Scientist: The target is a transcriptional regulator from Enterobacterales, and the binder is a nanobody.

Target sequence: MTELNLLQTQADKAAALLKTLSHTQRLMILCVLIDKPGTEAGELTRISGLSASATSQHLARMKSEGLIEGIREARFIRYHIKNEAIFAVVQTLKNIYCPGE

Starting nanobody, numbered sequentially along the chain: QVQLQESGGGLVQAGGSLRLSCAASGSSSTSFGSGWYRQAPGKEREFVAAIFSGGIPIYADSVKGRFTISRDNAKNTVYLQMNSLKPEDTAVYYCAVLGEGPTGYSYWGQGTQVTVSS

A model of the two together, with the target as the first chain:
Amino acid sequence: MTELNLLQTQADKAAALLKTLSHTQRLMILCVLIDKPGTEAGELTRISGLSASATSQHLARMKSEGLIEGIREARFIRYHIKNEAIFAVVQTLKNIYCPGE
Amino acid sequence: QVQLQESGGGLVQAGGSLRLSCAASGSSSTSFGSGWYRQAPGKEREFVAAIFSGGIPIYADSVKGRFTISRDNAKNTVYLQMNSLKPEDTAVYYCAVLGEGPTGYSYWGQGTQVTVSS
Repeated sequence: MTELNLLQTQADKAAALLKTLSHTQRLMILCVLIDKPGTEAGELTRISGLSASATSQHLARMKSEGLIEGIREARFIRYHIKNEAIFAVVQTLKNIYCPGE
Repeated sequence: QVQLQESGGGLVQAGGSLRLSCAASGSSSTSFGSGWYRQAPGKEREFVAAIFSGGIPIYADSVKGRFTISRDNAKNTVYLQMNSLKPEDTAVYYCAVLGEGPTGYSYWGQGTQVTVSS
């Protein structure tokens, strides 16, 4: 595999990741999960301002793409970011758009 | 199940340094993220630094250039080197291990107090 072919493969992975991030409510959920890992689905619904159904669809999409994981604790599901690249990118955006206290 | 123990906190004068350690017992895969959060009195817990299996450190803007996160996989230990400490850094510092897979769980330590006097 040539160096250019390897670069394109890596760029394709990055582009797919950015495409998943390109949605206001998913970005809001990820920002919350950086500051409060383990936030439960109900709280994420309240913060997103969407219906529970729409929030669940966003969570399911990000989970299926390996960006977050849900961990059951009793009757709650708590979510965590597990993807290093997502964590780094979203933290950078937070630093730019939400500086300081 | 992994258990975390923080150490290295204490009282230090502004401009000083401290190194926090977070030892993980019950050893499991190191393919998940590890990091540090802090909580000052009357404030919400905030992100400080993270390092995932890829080894690239991620920092909150408030600590960039002053704090360094690192890990020693042989000892299952994550470190936070804190230099040029300010009174604003006063907080309880918590170690966290982010979960992995269906049985993964983000584990929190009990916290270690860092107090920076002016």

Colleague: All structures and outcomes here are a model's predictions, plausible but not verified by measurement.

Scientist: What does I56→L + I58→V do in the binder's CDR2?

Colleague: It is predicted to improve binding, and becomes the working design. V58 rests against target F87, A88 and Q91, as isoleucine did, while L56 grazes target E84 and now A88. Binder F32, in CDR1, gains contact with target K82, N83 and E84. The benefit may come from that indirect adjustment, and neither substitution can be credited alone.

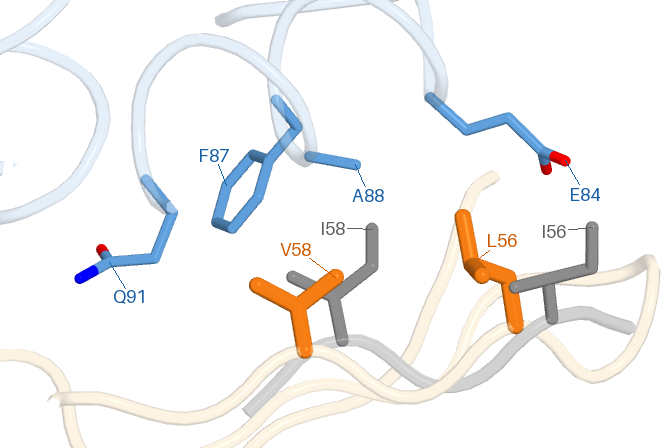
I56→L + I58→V near target E84, F87, A88 and Q91, with old side chains gray, new ones orange and target residues blue. Each close-up shows one of several predicted models, with close polar atoms joined by dashes; the discussion ignores those that don't recur across predictions.

Scientist: What about F32→E + F52→P?

Colleague: That scores far below the working design, and the model cannot place the binder with confidence. F32 lay against target K82, N83 and E84, and CDR2's F52 against E84 and F87. Losing both rings probably removes much of the packing, and proline may also distort the loop.

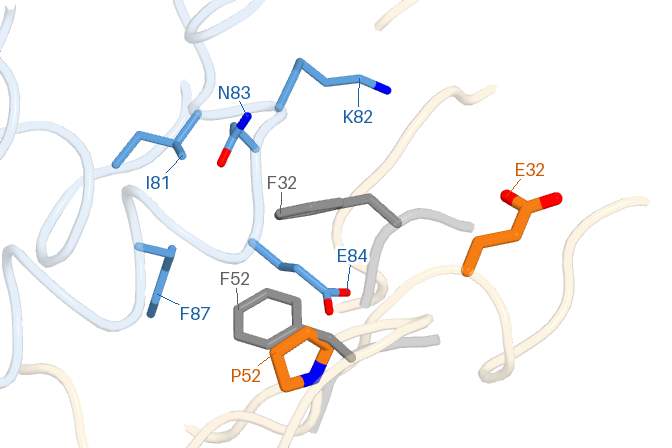
F32→E + F52→P laid onto the earlier pose, beside target I81, K82, N83, E84 and F87.

Scientist: And L98→V, in CDR3?

Colleague: It scores about level, so L98 stays. Leucine only brushed target F87, and valine makes no consistent contact. Binder E100 gains a backbone hydrogen bond with target K82, while binder F32 loses its packing, and these shifts may offset each other.

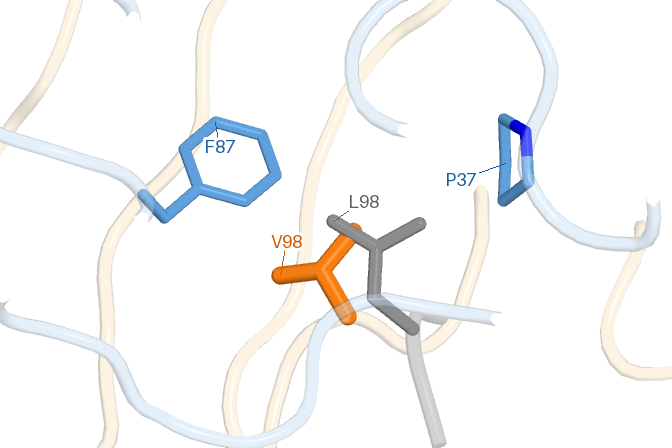
L98→V with target P37 and F87.

Scientist: How does V58→N fare?

Colleague: It is predicted to impair binding. Asparagine still meets target F87 and A88 but loses Q91, and binder Y59 loses its backbone hydrogen bond to target N95. New contacts elsewhere fail to compensate. A polar amide probably suits this largely nonpolar patch less well than valine.

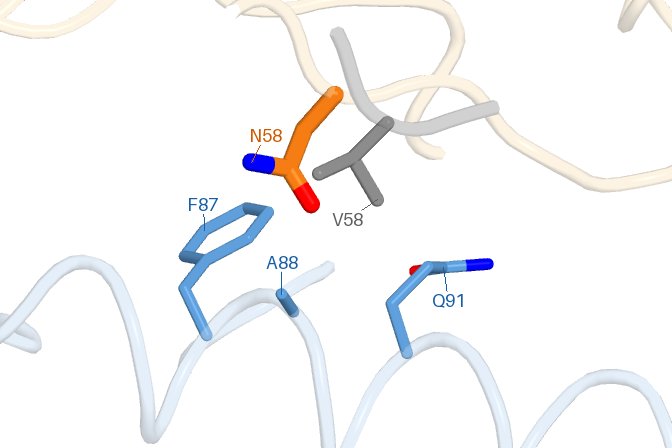
V58→N with target F87, A88 and Q91.

Scientist: What happens with F52→N + Y59→D, both in CDR2?

Colleague: The pair falls far below the working design, with no reliable placement. F52 covered target E84 and F87, whereas Y59 bonded to target N95 through its backbone, which aspartate could in principle also do. That makes the lost F52 ring my suspect, though it has only been replaced alongside another substitution.

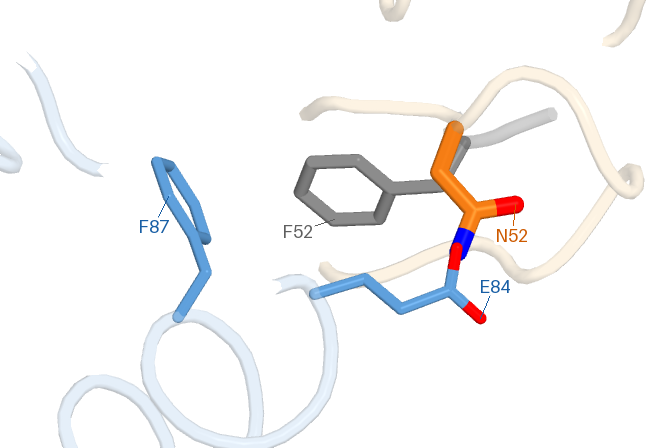
F52→N laid onto the earlier pose, beside target E84 and F87.

Scientist: And V58→Y + G104→Y?

Colleague: Predicted binding is greatly impaired, and the pose is uncertain. V58 fitted against target F87, A88 and Q91, while G104, in CDR3, just reached target I71 and H80. Tyrosine may be too bulky at either site.

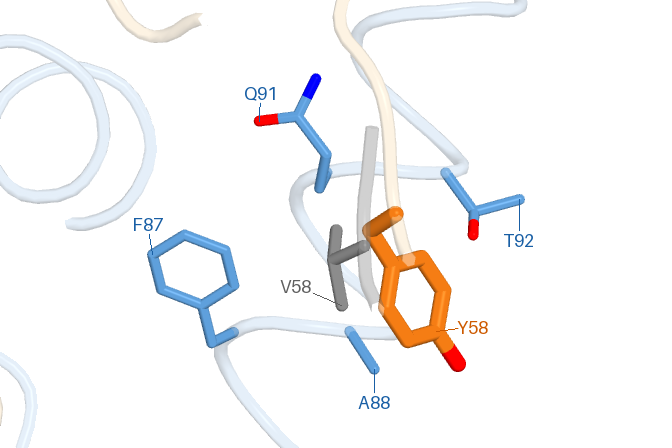
V58→Y with target F87, A88, Q91 and T92.

Scientist: What comes of Y59→V + G99→P?

Colleague: This round scores below the working design. V59 keeps the backbone hydrogen bond to target N95. In CDR3, G99 lightly touched target K82, whereas P99 sits against H80, and binder S53 gains a hydrogen bond to target E84. The contacts don't explain the decline.

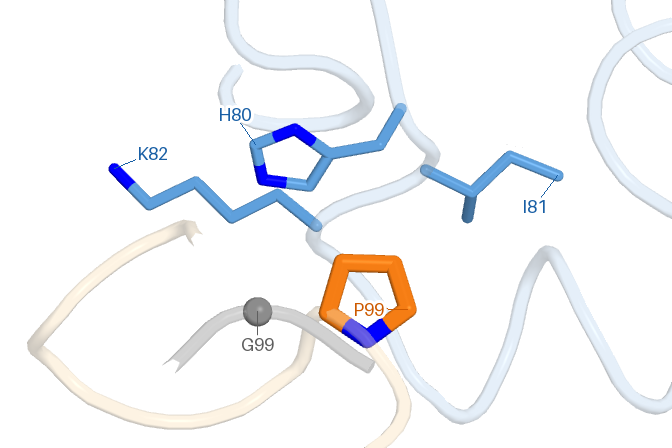
G99→P with target H80, I81 and K82.

Scientist: How about G104→T?

Colleague: Predicted binding is essentially unchanged, and glycine stays. Threonine skims target I71, where glycine skimmed both I71 and H80. A small side chain seems tolerated here but adds nothing useful.

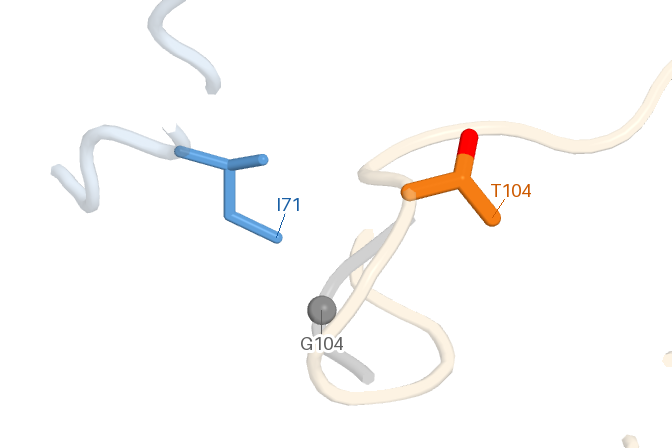
G104→T beside target I71, with the old binder laid onto the new pose.

Scientist: What does G54→D do in CDR2?

Colleague: It is predicted to impair binding. Glycine made only glancing contact with target E84, and aspartate puts a negative charge next to that glutamate. Repulsion is the likely reason.

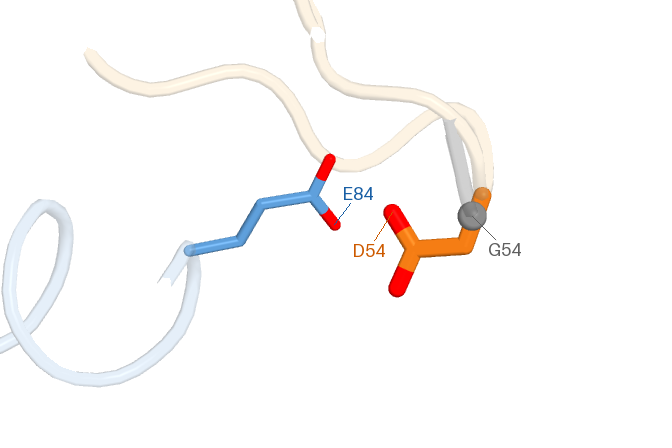
G54→D with target E84.

Scientist: And G54→L + G104→R?

Colleague: Together they score far below the working design. L54 loses glycine's light touch on target E84, although binder S53 gains a hydrogen bond there. R104 only grazes target E69 and I71, forming no salt bridge. Both add bulk without finding a good partner, but their effects can't be separated.

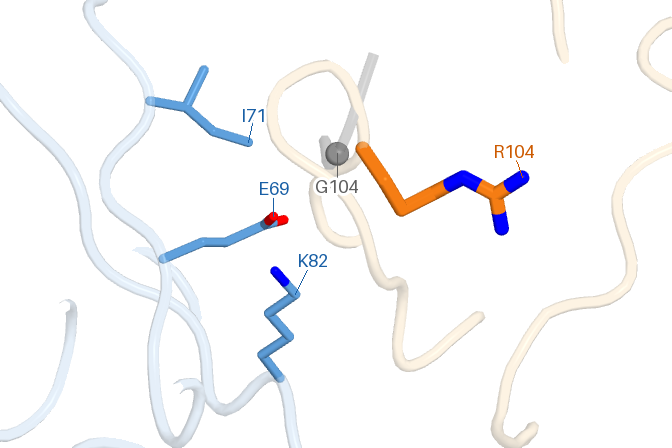
G104→R with target E69, I71 and K82.

Scientist: What about E100→Y, in CDR3?

Colleague: It scores above the working design and is carried forward. Glutamate had no stable contact, while tyrosine lies against target E69, I71 and H80. Binder G104 also gains a backbone hydrogen bond to target H80, and binder Y105 packs against target E73. The ring probably gives CDR3 a broad footing on these strands, and removing a negative charge near E69 may help.

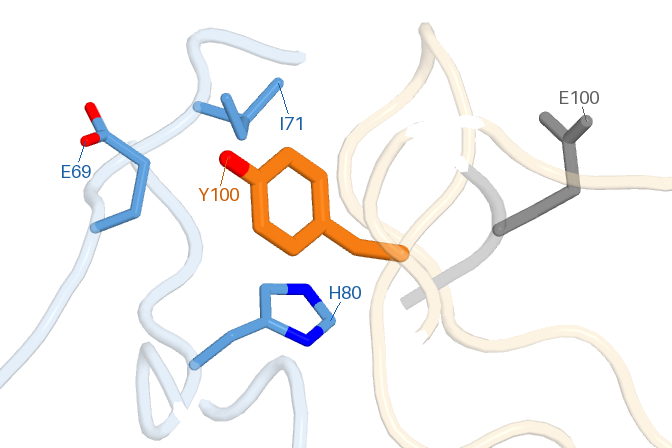
E100→Y beside target E69, I71 and H80, with the old binder laid onto the new pose.

Scientist: How does G99→V + Y105→R turn out?

Colleague: Binding is predicted to suffer. Y105 packed against target E73 and R78 and hydrogen-bonded to R78, and arginine trades all that for a salt bridge with E73. V99 loses glycine's faint contact with target H80, and binder F32 and F52 shed some packing. The salt bridge apparently cannot cover the losses.

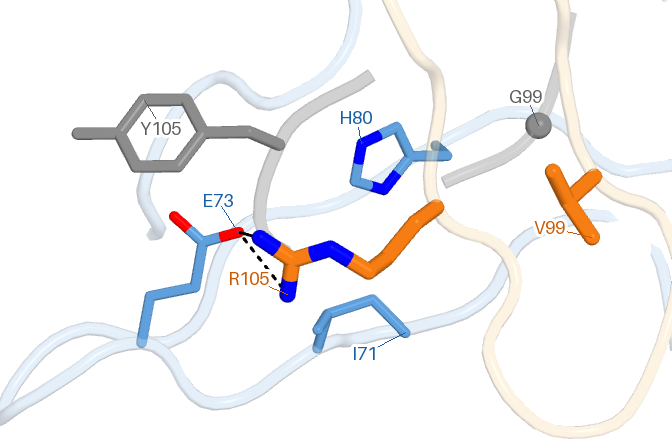
G99→V + Y105→R beside target I71, E73 and H80, with the old binder laid onto the new pose.

Scientist: And Y100→T + G104→E?

Colleague: That scores far below the working design. Threonine only brushes target H80, giving up the ring's packing on E69, I71 and H80. E104 loses the backbone hydrogen bond to H80, and binder Y105 leaves target E73. CDR3 seems to lose its footing, and a new negative charge near these glutamates could contribute.

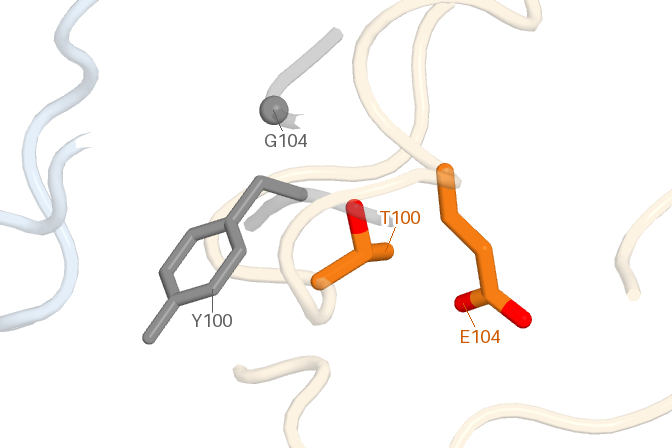
Y100→T + G104→E, with the old binder laid onto the new pose and no target residue close enough to draw.

Scientist: What does F32→G + L98→V do?

Colleague: It is predicted to impair binding greatly. In the working design, F32 spans target I81, K82, N83, E84 and F87, and glycine holds none of them. L98 now packs against target F87, whereas V98 merely grazes P37. Binder F47 also loses a backbone hydrogen bond to target D35. Either shortened side chain could be responsible.

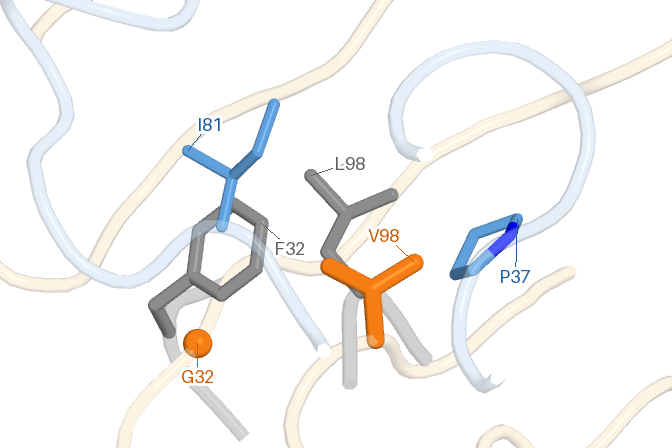
F32→G + L98→V beside target P37 and I81, with the old binder laid onto the new pose.

Scientist: And L98→V alone, on the current working design?

Colleague: It scores far below, although it was neutral earlier. Valine only skims target P37 and F87, and binder F32 loses target I81, K82 and N83. With Y100 present, leucine sits more firmly against F87, so shortening it plausibly costs more. It also means the previous round's decline cannot be pinned on F32→G.

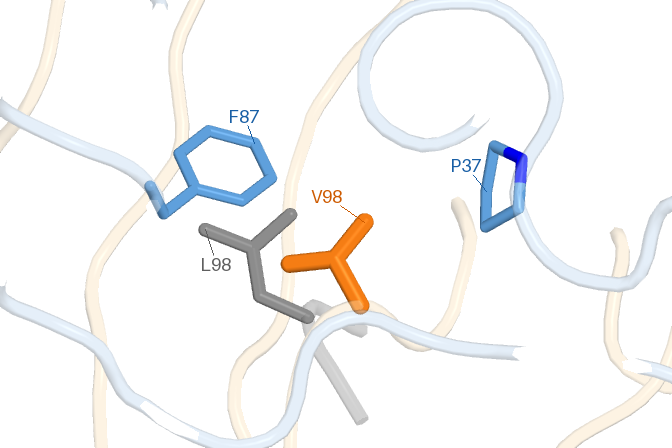
L98→V with target P37 and F87.

Scientist: What about V58→H + P102→E?

Colleague: Predicted binding is much impaired, and no dependable pose emerges. V58 lay against target A88 and Q91, and CDR3's P102 lightly touched target I71. Histidine may be too large and polar, in keeping with the other replacements of V58, but exchanging a rigid proline for an acid could also matter.

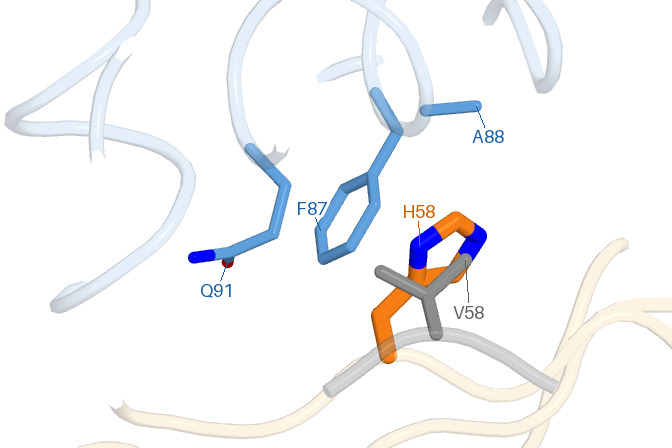
V58→H with target F87, A88 and Q91.

Scientist: How does F32→I + G54→S fare?

Colleague: It is predicted to improve binding, and becomes the working design. I32 keeps target I81, K82 and E84 while releasing N83 and F87, so a ring appears unnecessary there. S54 hydrogen-bonds to target E84, where glycine had no lasting contact, and binder V58 shifts from target A88 to F87. A small neutral hydroxyl suits a carboxylate, though neither substitution is tested alone.

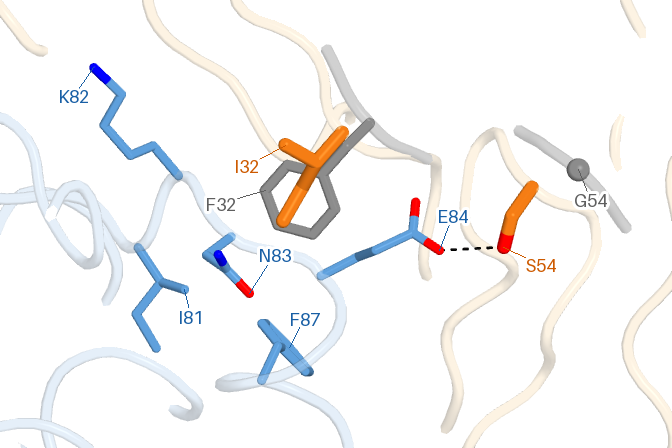
F32→I + G54→S with target I81, K82, N83, E84 and F87.

Scientist: Which design is best overall?

Colleague: That one, carrying F32→I + G54→S + I56→L + I58→V + E100→Y. It scores far above the start, with a confidently predicted interface.

Final nanobody: QVQLQESGGGLVQAGGSLRLSCAASGSSSTSIGSGWYRQAPGKEREFVAAIFSSGLPVYADSVKGRFTISRDNAKNTVYLQMNSLKPEDTAVYYCAVLGYGPTGYSYWGQGTQVTVSS

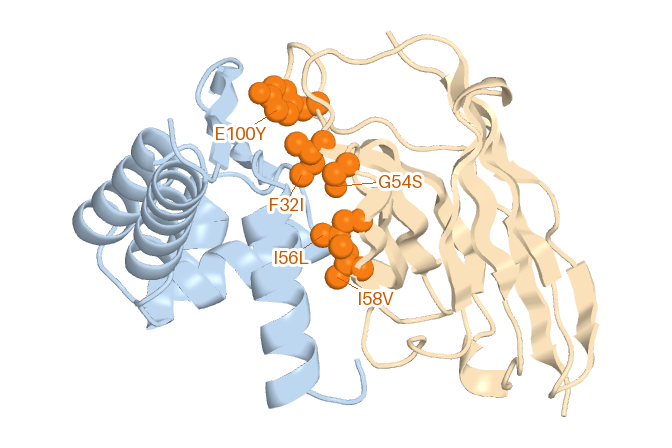
The final complex, with the target pale blue, the binder pale orange and side chains that differ from the start as orange spheres.

Scientist: So what does this target want from a binder?

Colleague: The predictions favor nonpolar packing around target F87, from binder F47, F52, L98 and a compact V58. They favor a hydrophobic side chain at binder position 32 against target I81 and K82, and a small neutral hydrogen-bond donor at 54 facing target E84. On the target's strands, they favor binder Y100 across E69, I71 and H80, Y105 against R78, and a small residue at 104, where glycine's backbone bonds to H80.

The binder's framework contributes too, though these positions are never varied. Y37 and W108 meet target P37, E44 forms a salt bridge with target K36, and D61 bonds to target N95.

The predictions argue against an acid at binder position 54, a polar side chain at 58, and shortening L98 once Y100 is present. Less certainly, since the evidence comes from paired substitutions, they also disfavor removing the ring at 52 or 105, replacing G99, and putting bulky residues at 54, 58 or 104.